The target is the antitoxin Xre/MbcA/ParS-like toxin-binding domain-containing protein from Idiomarinaceae.

Target sequence: MHHEHYIPKTAQQPLKLTLKQKLGLPEDYPAMGDAIVQGFTFGVVASLAHETELSETEILNALNLPDRNKVQKRKRRRFTRVESNRIYALIEAIEASESLFEGKVCAAINWLKKPCKRLGGRSPIENLNSFFEFQQVISVIHRLEYGVFN

Starting nanobody, numbered sequentially along the chain: QVQLVESGGGLVQAGGSLRLSCAASGFDVEDYIMGWYRQAPGKQRELVAAISSFGITIYGDSVKGRFTISRGNAKNTVYLQMNSLSVEDTAVYYCARKYLFSEGGGSEEDVEYWGQGTQVTVSS

Structure prediction before any mutation:
Amino acid sequence: MHHEHYIPKTAQQPLKLTLKQKLGLPEDYPAMGDAIVQGFTFGVVASLAHETELSETEILNALNLPDRNKVQKRKRRRFTRVESNRIYALIEAIEASESLFEGKVCAAINWLKKPCKRLGGRSPIENLNSFFEFQQVISVIHRLEYGVFN
Amino acid sequence: QVQLVESGGGLVQAGGSLRLSCAASGFDVEDYIMGWYRQAPGKQRELVAAISSFGITIYGDSVKGRFTISRGNAKNTVYLQMNSLSVEDTAVYYCARKYLFSEGGGSEEDVEYWGQGTQVTVSS
Repeated sequence: MHHEHYIPKTAQQPLKLTLKQKLGLPEDYPAMGDAIVQGFTFGVVASLAHETELSETEILNALNLPDRNKVQKRKRRRFTRVESNRIYALIEAIEASESLFEGKVCAAINWLKKPCKRLGGRSPIENLNSFFEFQQVISVIHRLEYGVFN
Repeated sequence: QVQLVESGGGLVQAGGSLRLSCAASGFDVEDYIMGWYRQAPGKQRELVAAISSFGITIYGDSVKGRFTISRGNAKNTVYLQMNSLSVEDTAVYYCARKYLFSEGGGSEEDVEYWGQGTQVTVSS
């Protein structure tokens, strides 16, 4: 029996979509590689900001990315491969850090923004602009999860 | 200015087909998540189909296998091919530019811009 305006439980089922899935990104490794080479659109940054409540400006500044106007003036109107790798690294860092906080995106974002001693006093989000920096962020997350008395 | 203009609606017999078009201006459809929604009389608006900037598609359960979303980048247009139509497909169909790929019930949180809608009526 249903009451008026009671939302059916099937319509309320929790969605267990990853951040990549919510952003409409390819799930398999070769297709993601092709997407990065092709270049992400600015729409990916807008979607990421919407989902995480980071501002577009915070994302662009942290990742040293051109603003919307500069991207839209390009012939392809897309981020470069290098820039797209930075966006991918942020997505990966968010997904990885969610495990520290039992899947709570807000807590993961807050952690990514705080100064971190293991990163020389810089925040994790400031350390995603090269592969080596990204690896250090992932290493810190793994140490917090598995092997070090925090 | 972002605008979404639907066309191609009309009256069709059950078992027939229609193709809806959504002409976009102010942005390129290739760069965003685009979707089709519908609203039957007395019902909530529901996701019919969506396509990501990377060509990934999703469909509502009631239309899987019958409807196909696509885009024509040269014409800056999103299409919905509707086959094997039944009376239950009668609705106003809306084009949308979306923030998120996954369907969350059609809330404003997921949709950034709506079109004006086009009526589809399926007669028995």

Every structure and binding effect described here is computed, not measured.

## Variant 1: L100F

The binder's Leu100, in CDR3, rests against the target's Lys22, His50 and Glu51. If we swap in L100F, does the binder hold onto the target any differently?

Prediction: Yes, it loses some hold. Phe100 keeps only the Lys22 contact, suggesting that the rigid ring fits this spot less well than leucine. Leu100 stays.

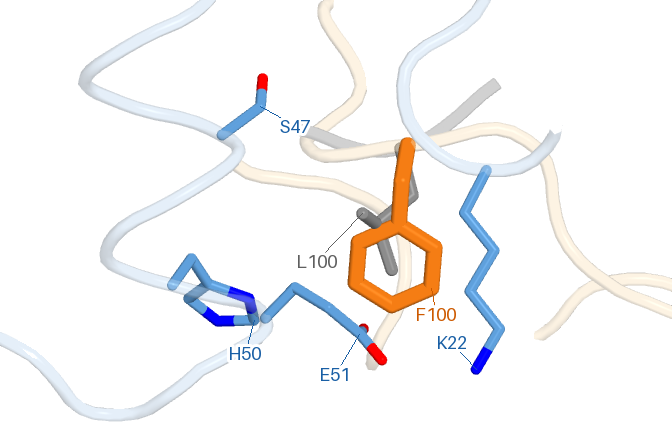
L100F, with the old side chain in gray, the new one in orange, and target residues Lys22, Ser47, His50 and Glu51 in blue. Here and below, any dashes link polar atoms that lie close in one sampled model; only those that persist from model to model count as bonds in the text.

## Variant 2: E109P

Glu109, in the binder's CDR3, only grazes the target's His50. Is E109P harmful or helpful?

Prediction: Neither, apparently. The Pro109 backbone hydrogen-bonds to His50, but this brings no clear advantage. The starting sequence remains the best design so far.

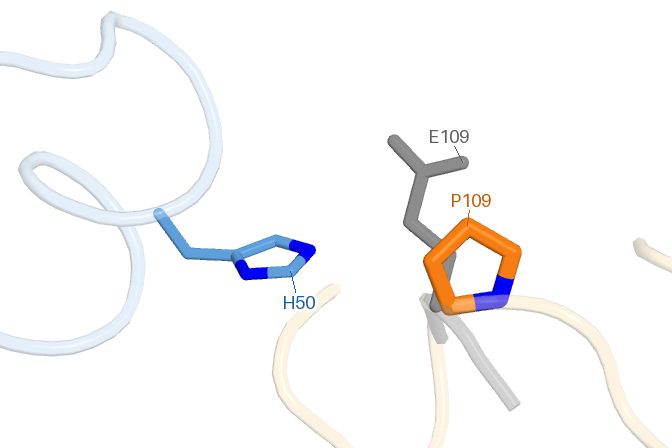
E109P beside the target's His50.

## Variant 3: S53V and L100V

The binder's Ser53, in CDR2, brushes the target's Thr41, while Leu100 meets the target's Lys22, His50 and Glu51. With S53V and L100V, would you call the result a stronger or weaker binder?

Prediction: Stronger. Val53 settles against Thr41, Val100 keeps Lys22 and Glu51, and the binder's Phe54 gains contact with the target's Gln38. Valine may suit threonine's methyl group better than serine does, though either mutation could account for the gain. Both are carried forward.

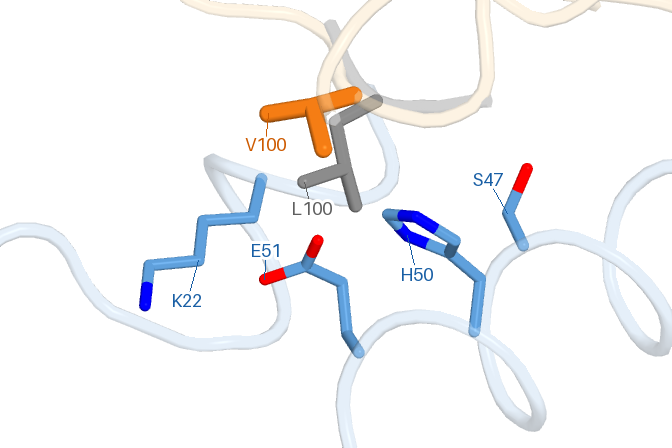
L100V among target residues Lys22, Ser47, His50 and Glu51.

## Variant 4: E109P

In the new best design so far, the backbone of Glu109 already hydrogen-bonds to the target's His50. If we introduce E109P now, does the binder's hold change?

Prediction: Yes, it holds on better. Pro109 makes the same bond, so the contacts do not explain the gain. Proline restricts the backbone and may steady a loop shape favored once the two valines are present. The mutation is kept.

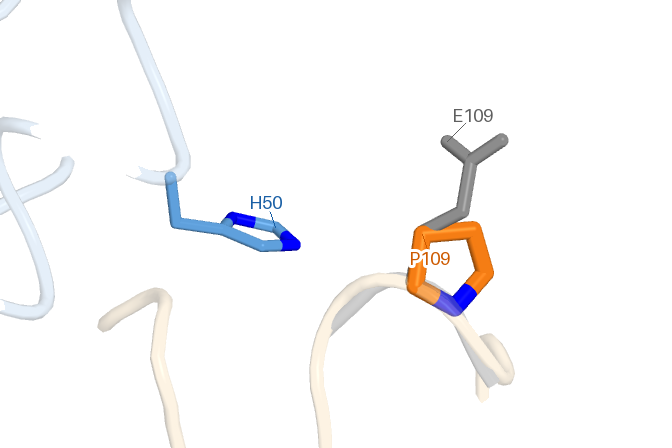
E109P with the target's His50.

## Variant 5: F54M

Phe54, in the binder's CDR2, nestles among the target's Leu25, Ala35, Gln38 and Phe40. Is F54M harmful or helpful?

Prediction: Very harmful, apparently. Met54 engages only the target's Pro26 and Ala35, and the binder's Val53 comes off the target's Thr41. A flexible chain probably cannot fill this largely hydrophobic patch as a broad ring does. Phe54 stays.

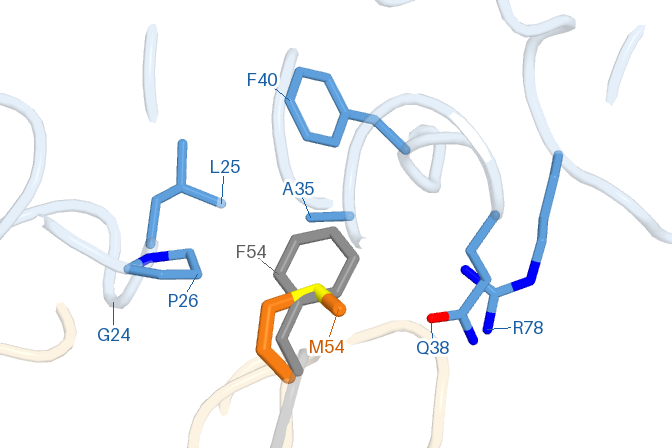
F54M among target residues including Leu25, Pro26, Ala35, Gln38 and Phe40.

## Variant 6: D28M and F54N

The binder's Asp28, in CDR1, forms a salt bridge with the target's Arg77, and Phe54 occupies the hydrophobic patch. Would D28M with F54N make a stronger or weaker binder?

Prediction: Weaker. Met28 lies against Arg77 without pairing charges, Asn54 only skims the patch, and Val53 loses its target contact. The binder's Asp31 gains salt bridges to the target's Arg77 and Arg78, but these seemingly cannot cover the losses. Neither mutation is kept.

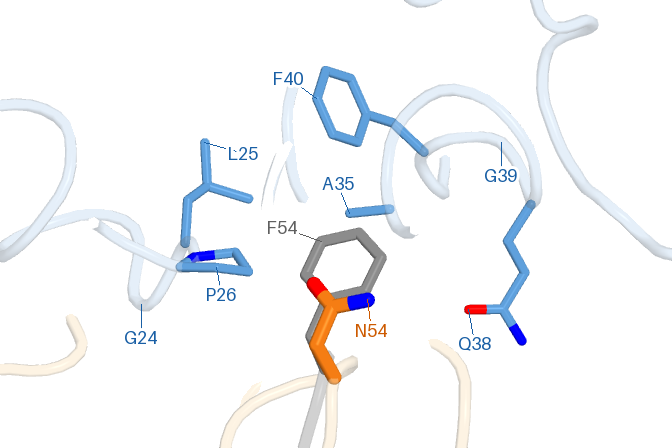
F54N near target residues including Leu25, Pro26, Ala35 and Gln38.

## Variant 7: D31E and E108R

The binder's Asp31, in CDR1, touches the target's Thr41 and hydrogen-bonds to it through its own backbone. Glu108, in CDR3, has no lasting target contact. If we swap in D31E and E108R, does the binder hold on any differently?

Prediction: Yes, it holds on better. Glu31 keeps the Thr41 contacts and adds a salt bridge to the target's Arg77. Arg108 lies against the target's His50 and Glu53, hydrogen-bonding to the former's backbone and forming a salt bridge with the latter. The binder's Ser102 also bonds to the backbone of the target's Gln21. Longer reach and complementary charge plausibly help, though the two effects are not separated. Both mutations are carried forward.

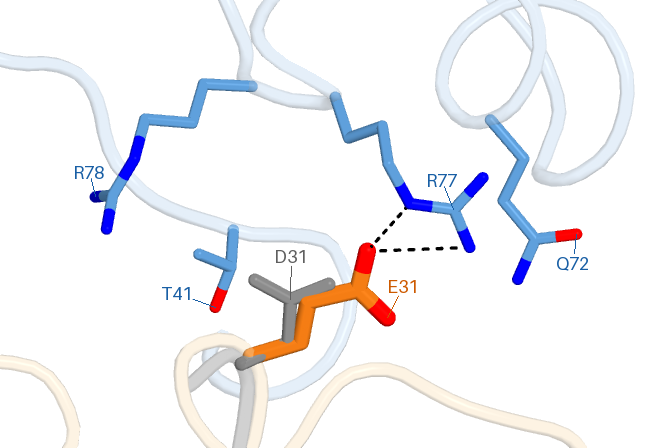
D31E with target residues Thr41, Gln72, Arg77 and Arg78.

## Variant 8: E31D and V100P

The binder's Glu31 engages the target's Thr41 and Arg77, while Val100 sits against the target's Lys22 and Glu51. Is E31D with V100P harmful or helpful?

Prediction: Very harmful, apparently. Asp31 loses the salt bridge, and Pro100 scarcely reaches the target. The binder's Phe54 and Ser102 also let go of the target's Gln38 and Gln21, respectively. The shorter acid probably lacks reach, and proline may distort CDR3. Both are discarded.

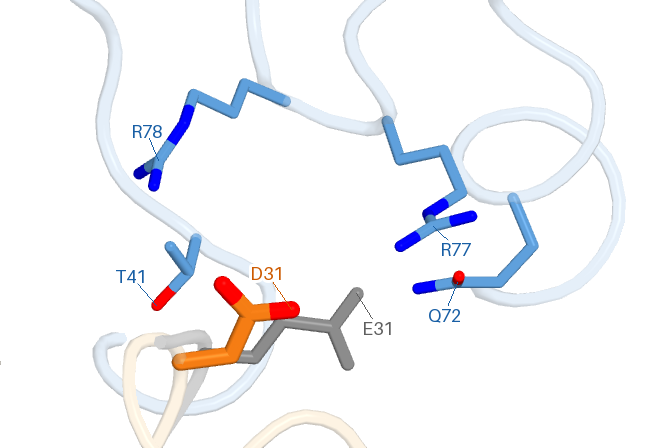
E31D beside target residues Thr41, Gln72, Arg77 and Arg78.

## Variant 9: K98H and R108K

In the binder's CDR3, Lys98 grazes the target's Ser47, and Arg108 engages the target's His50 and Glu53. If K98H and R108K were made, would the binder be stronger or weaker?

Prediction: Weaker. Neither new residue keeps a steady contact, and Ser102 loses its bond to the target. Positive charge alone may be insufficient at 108, where arginine offers a broader hydrogen-bonding group, although K98H could contribute. The best design so far is unchanged.

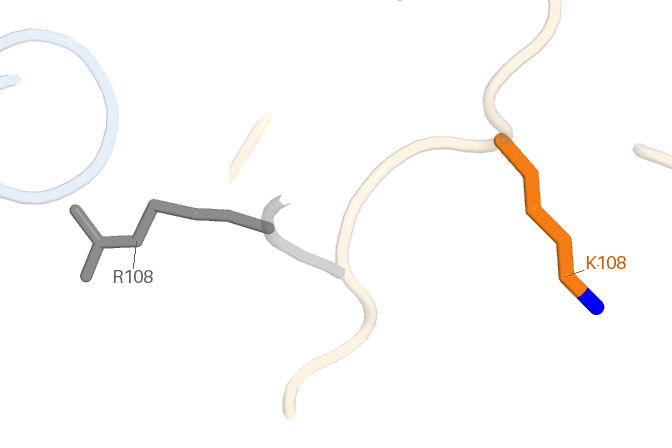
R108K, with the old binder laid onto the new pose and no target residue close enough to draw.

## Variant 10: E31N and F101S

The binder's Glu31 contacts the target's Thr41 and Arg77. Phe101, in CDR3, covers the target's Gly24 and shares a backbone-to-backbone hydrogen bond with its Lys22. Do E31N and F101S change the binder's hold?

Prediction: Yes, it loses much of its hold. The backbone bonds at both positions survive, but neutral Asn31 has no salt bridge, small Ser101 leaves Gly24, and Ser102 loses its bond. These losses probably outweigh new contacts from the binder's Ile33 and Ile56 to the target's Leu23 and Leu25. Neither mutation is kept.

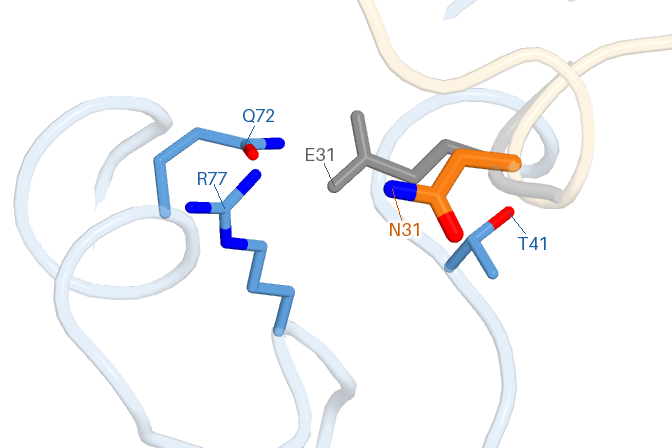
E31N with target residues Thr41, Gln72 and Arg77.

## Variant 11: V100F and P109E

The binder's Val100 touches the target's Lys22 and Glu51, and the Pro109 backbone bonds to the target's His50. Is V100F with P109E harmful or helpful?

Prediction: Harmful, apparently. Phe100 rests only on His50, Glu109 just brushes that residue, and Ser102 loses its bond. This fits the earlier hints that 100 accommodates a ring poorly and 109 benefits from rigidity. Val100 and Pro109 stay.

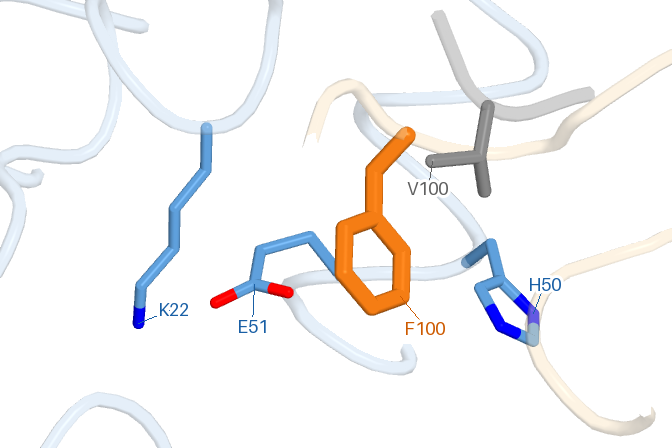
V100F among target residues Lys22, His50 and Glu51.

## Variant 12: V53K and G104K

The binder's Val53 leans on the target's Thr41, while Gly104, in CDR3, makes no consistent contact. Would you call the V53K, G104K variant a stronger or weaker binder?

Prediction: Much weaker. No reliable bound arrangement emerges, so contacts cannot explain the result. Lysine might crowd the space beside Thr41, or replacing glycine might disturb the shape of CDR3. Both mutations are dropped.

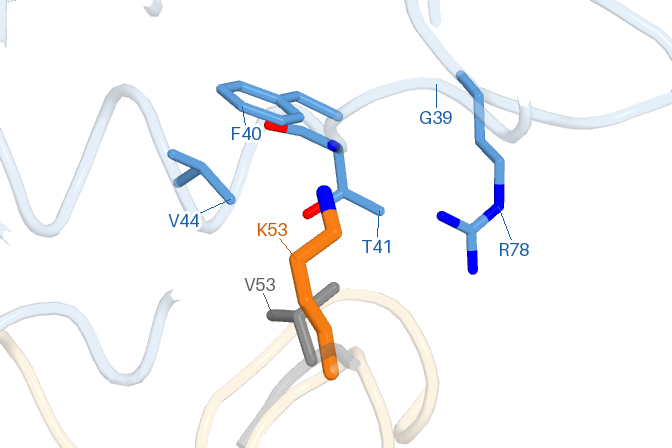
V53K laid onto the earlier design's pose, near target residues including Phe40, Thr41, Val44 and Arg78.

## Variant 13: Y99K and F101S

Tyr99, in the binder's CDR3, lies against the target's His50, and its backbone bonds to the target's Ser47. Nearby, Phe101 meets the target's Lys22 and Gly24. If we swap in Y99K and F101S, does the binder hold on any differently?

Prediction: Yes, its hold is far poorer. The binder cannot be placed on the target with confidence. Removing two aromatic rings plausibly strips CDR3 of much of its packing surface. Neither mutation is kept.

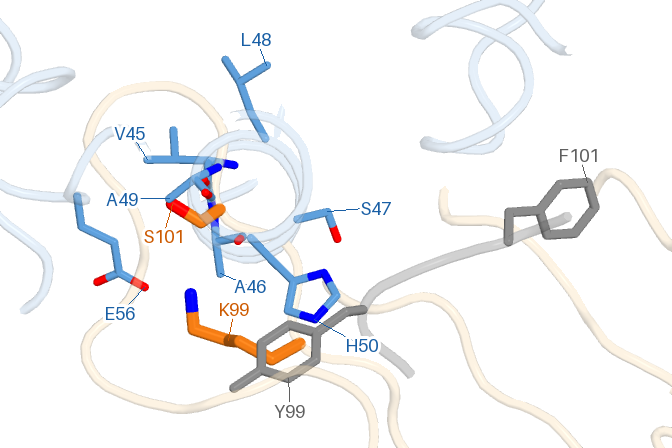
Y99K and F101S laid onto the earlier design's pose, with target residues including Ala46, Ser47 and His50.

## Variant 14: D28P

The binder's Asp28 rests against the target's Arg77 and forms a salt bridge with it. Is D28P harmful or helpful?

Prediction: Neither, apparently. Pro28 still touches Arg77, and the binder's Ile56 gains contact with the target's Leu25. The lost salt bridge may be dispensable because the binder's Glu31 also pairs with Arg77. With no clear gain, Asp28 stays.

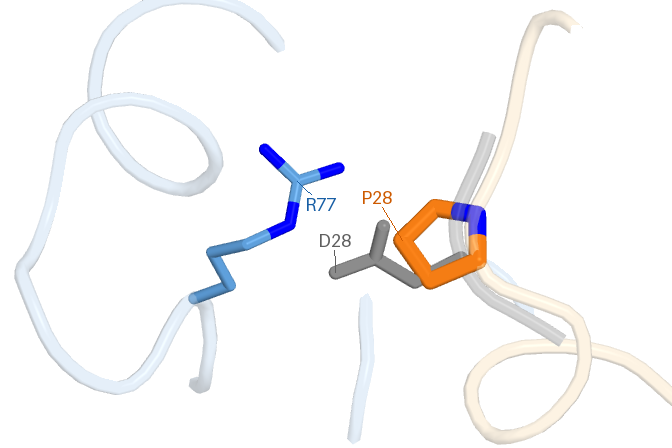
D28P beside the target's Arg77.

## Variant 15: E31Y and S102L

The binder's Glu31 engages the target's Thr41 and Arg77, while Ser102, in CDR3, bonds to the backbone of the target's Gln21. Would E31Y with S102L give a stronger or weaker binder?

Prediction: Much weaker. The binder shifts, with Tyr31 against the target's Arg76 and Arg77 and Leu102 against its Lys22. Despite some new packing elsewhere, the binder's Phe54 and Val100 lose the target's Gln38 and Glu51. Trading polar links for bulk likely unsettles the fit. Both are discarded.

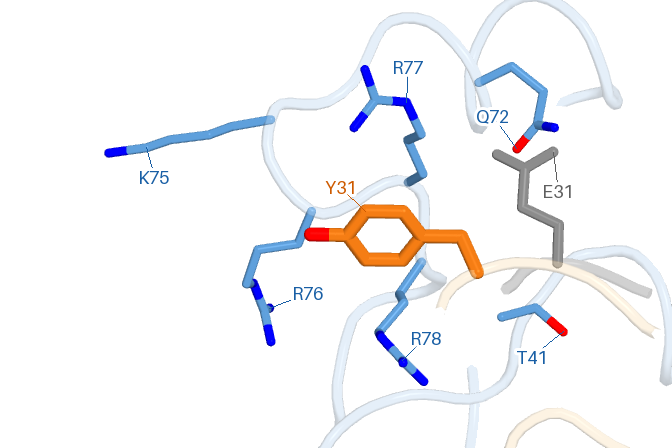
E31Y near target residues including Thr41, Arg76 and Arg77.

## Variant 16: V53Q and F54D

The binder's Val53 touches the target's Thr41, and Phe54 sits among the target's Leu25, Ala35, Gln38 and Phe40. With V53Q and F54D, does the binder's hold change?

Prediction: Yes, it loses much of its hold. Gln53 still meets Thr41, but Asp54 hardly engages the patch, and the binder's Glu31 salt bridge and Ser102 bond disappear. A small, charged group facing hydrophobic residues is the likelier cause, though it is not tested alone. Neither mutation is kept.

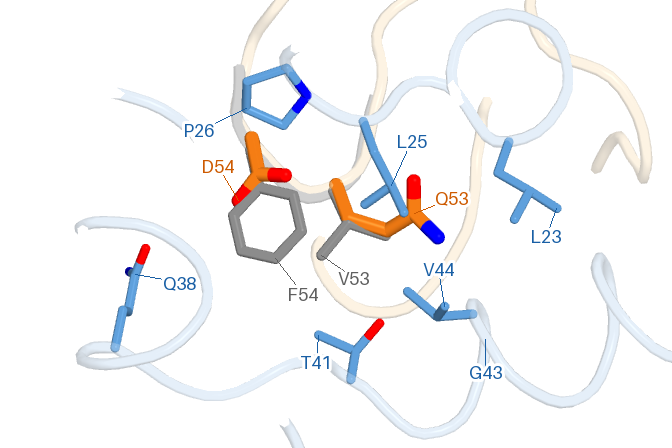
V53Q and F54D with target residues including Leu25, Pro26, Gln38 and Thr41.

## Variant 17: E31D and Y99L

The binder's Glu31 contacts the target's Thr41 and Arg77, and Tyr99 contacts the target's Ser47 and His50. Is E31D with Y99L harmful or helpful?

Prediction: Harmful, apparently. Leu99 preserves both of tyrosine's contacts, but Asp31 lacks the salt bridge and the binder's Val53 leaves Thr41. Reduced reach at 31 may be responsible, as may the missing ring at 99. The best design so far stands.

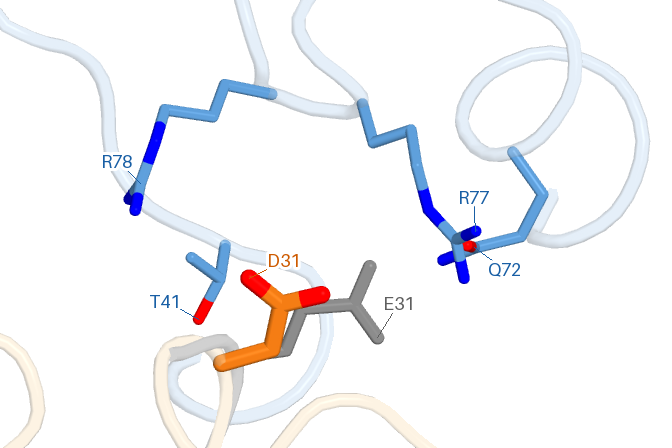
E31D near target residues Thr41, Gln72, Arg77 and Arg78.

## Variant 18: Y99K

The binder's Tyr99 rests on the target's His50, with its backbone bonded to the target's Ser47. If Y99K alone were made, would the binder be stronger or weaker?

Prediction: Much weaker. Lys99 keeps both contacts, and the binder's Arg108 loses its bond to the His50 backbone while other contacts appear elsewhere. These changes hardly explain so large a drop, but perhaps a flexible, charged chain covers His50 less well than a ring. Tyr99 stays.

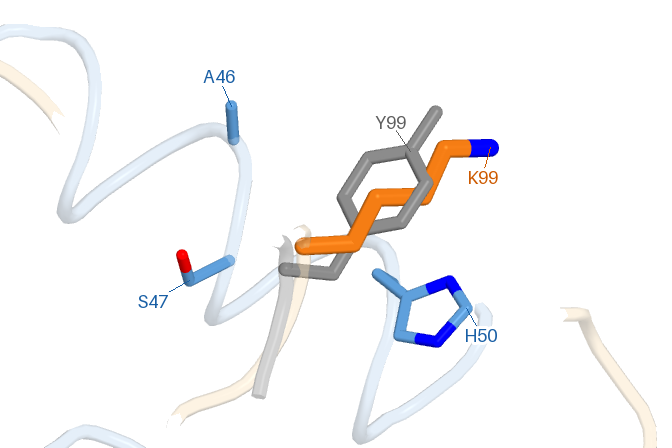
Y99K with target residues Ala46, Ser47 and His50.

## The final design

The best design overall is variant 7, carrying D31E, S53V, L100V, E108R and E109P. It is predicted to bind far better than the starting nanobody, with a confidently modelled interface.

Final sequence: QVQLVESGGGLVQAGGSLRLSCAASGFDVEEYIMGWYRQAPGKQRELVAAISVFGITIYGDSVKGRFTISRGNAKNTVYLQMNSLSVEDTAVYYCARKYVFSEGGGSRPDVEYWGQGTQVTVSS

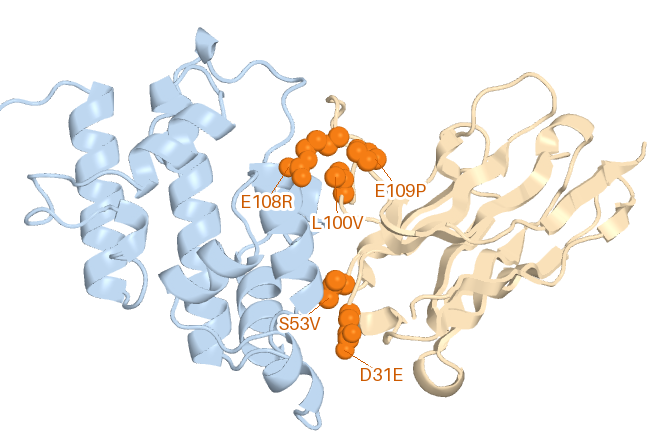
The whole final complex, with the target in pale blue, the binder in pale orange, and side chains that differ from the start as orange spheres.

## What this target wants

The predictions favor aromatic side chains at the heart of the interface: Phe54 in the target's Leu25, Ala35, Gln38 and Phe40 patch, and Tyr99 against its His50. Single mutations support both. Phe101 over the target's Gly24 also looks valuable, though it is changed only alongside other residues.

Around these, the predictions favor long, complementary charges, with Glu31 reaching the target's Arg77 and Arg108 its Glu53, and compact valines at binder positions 53 and 100. These preferences come from paired mutations. Pro109 helps once the valines are present, and position 28 tolerates proline in a design containing Glu31.

The modelled results argue against replacing the binder's rings with small, flexible or charged side chains, placing phenylalanine at 100, and, less certainly, using proline at 100, shortening or neutralizing Glu31, or introducing lysine at 53, 104 or 108.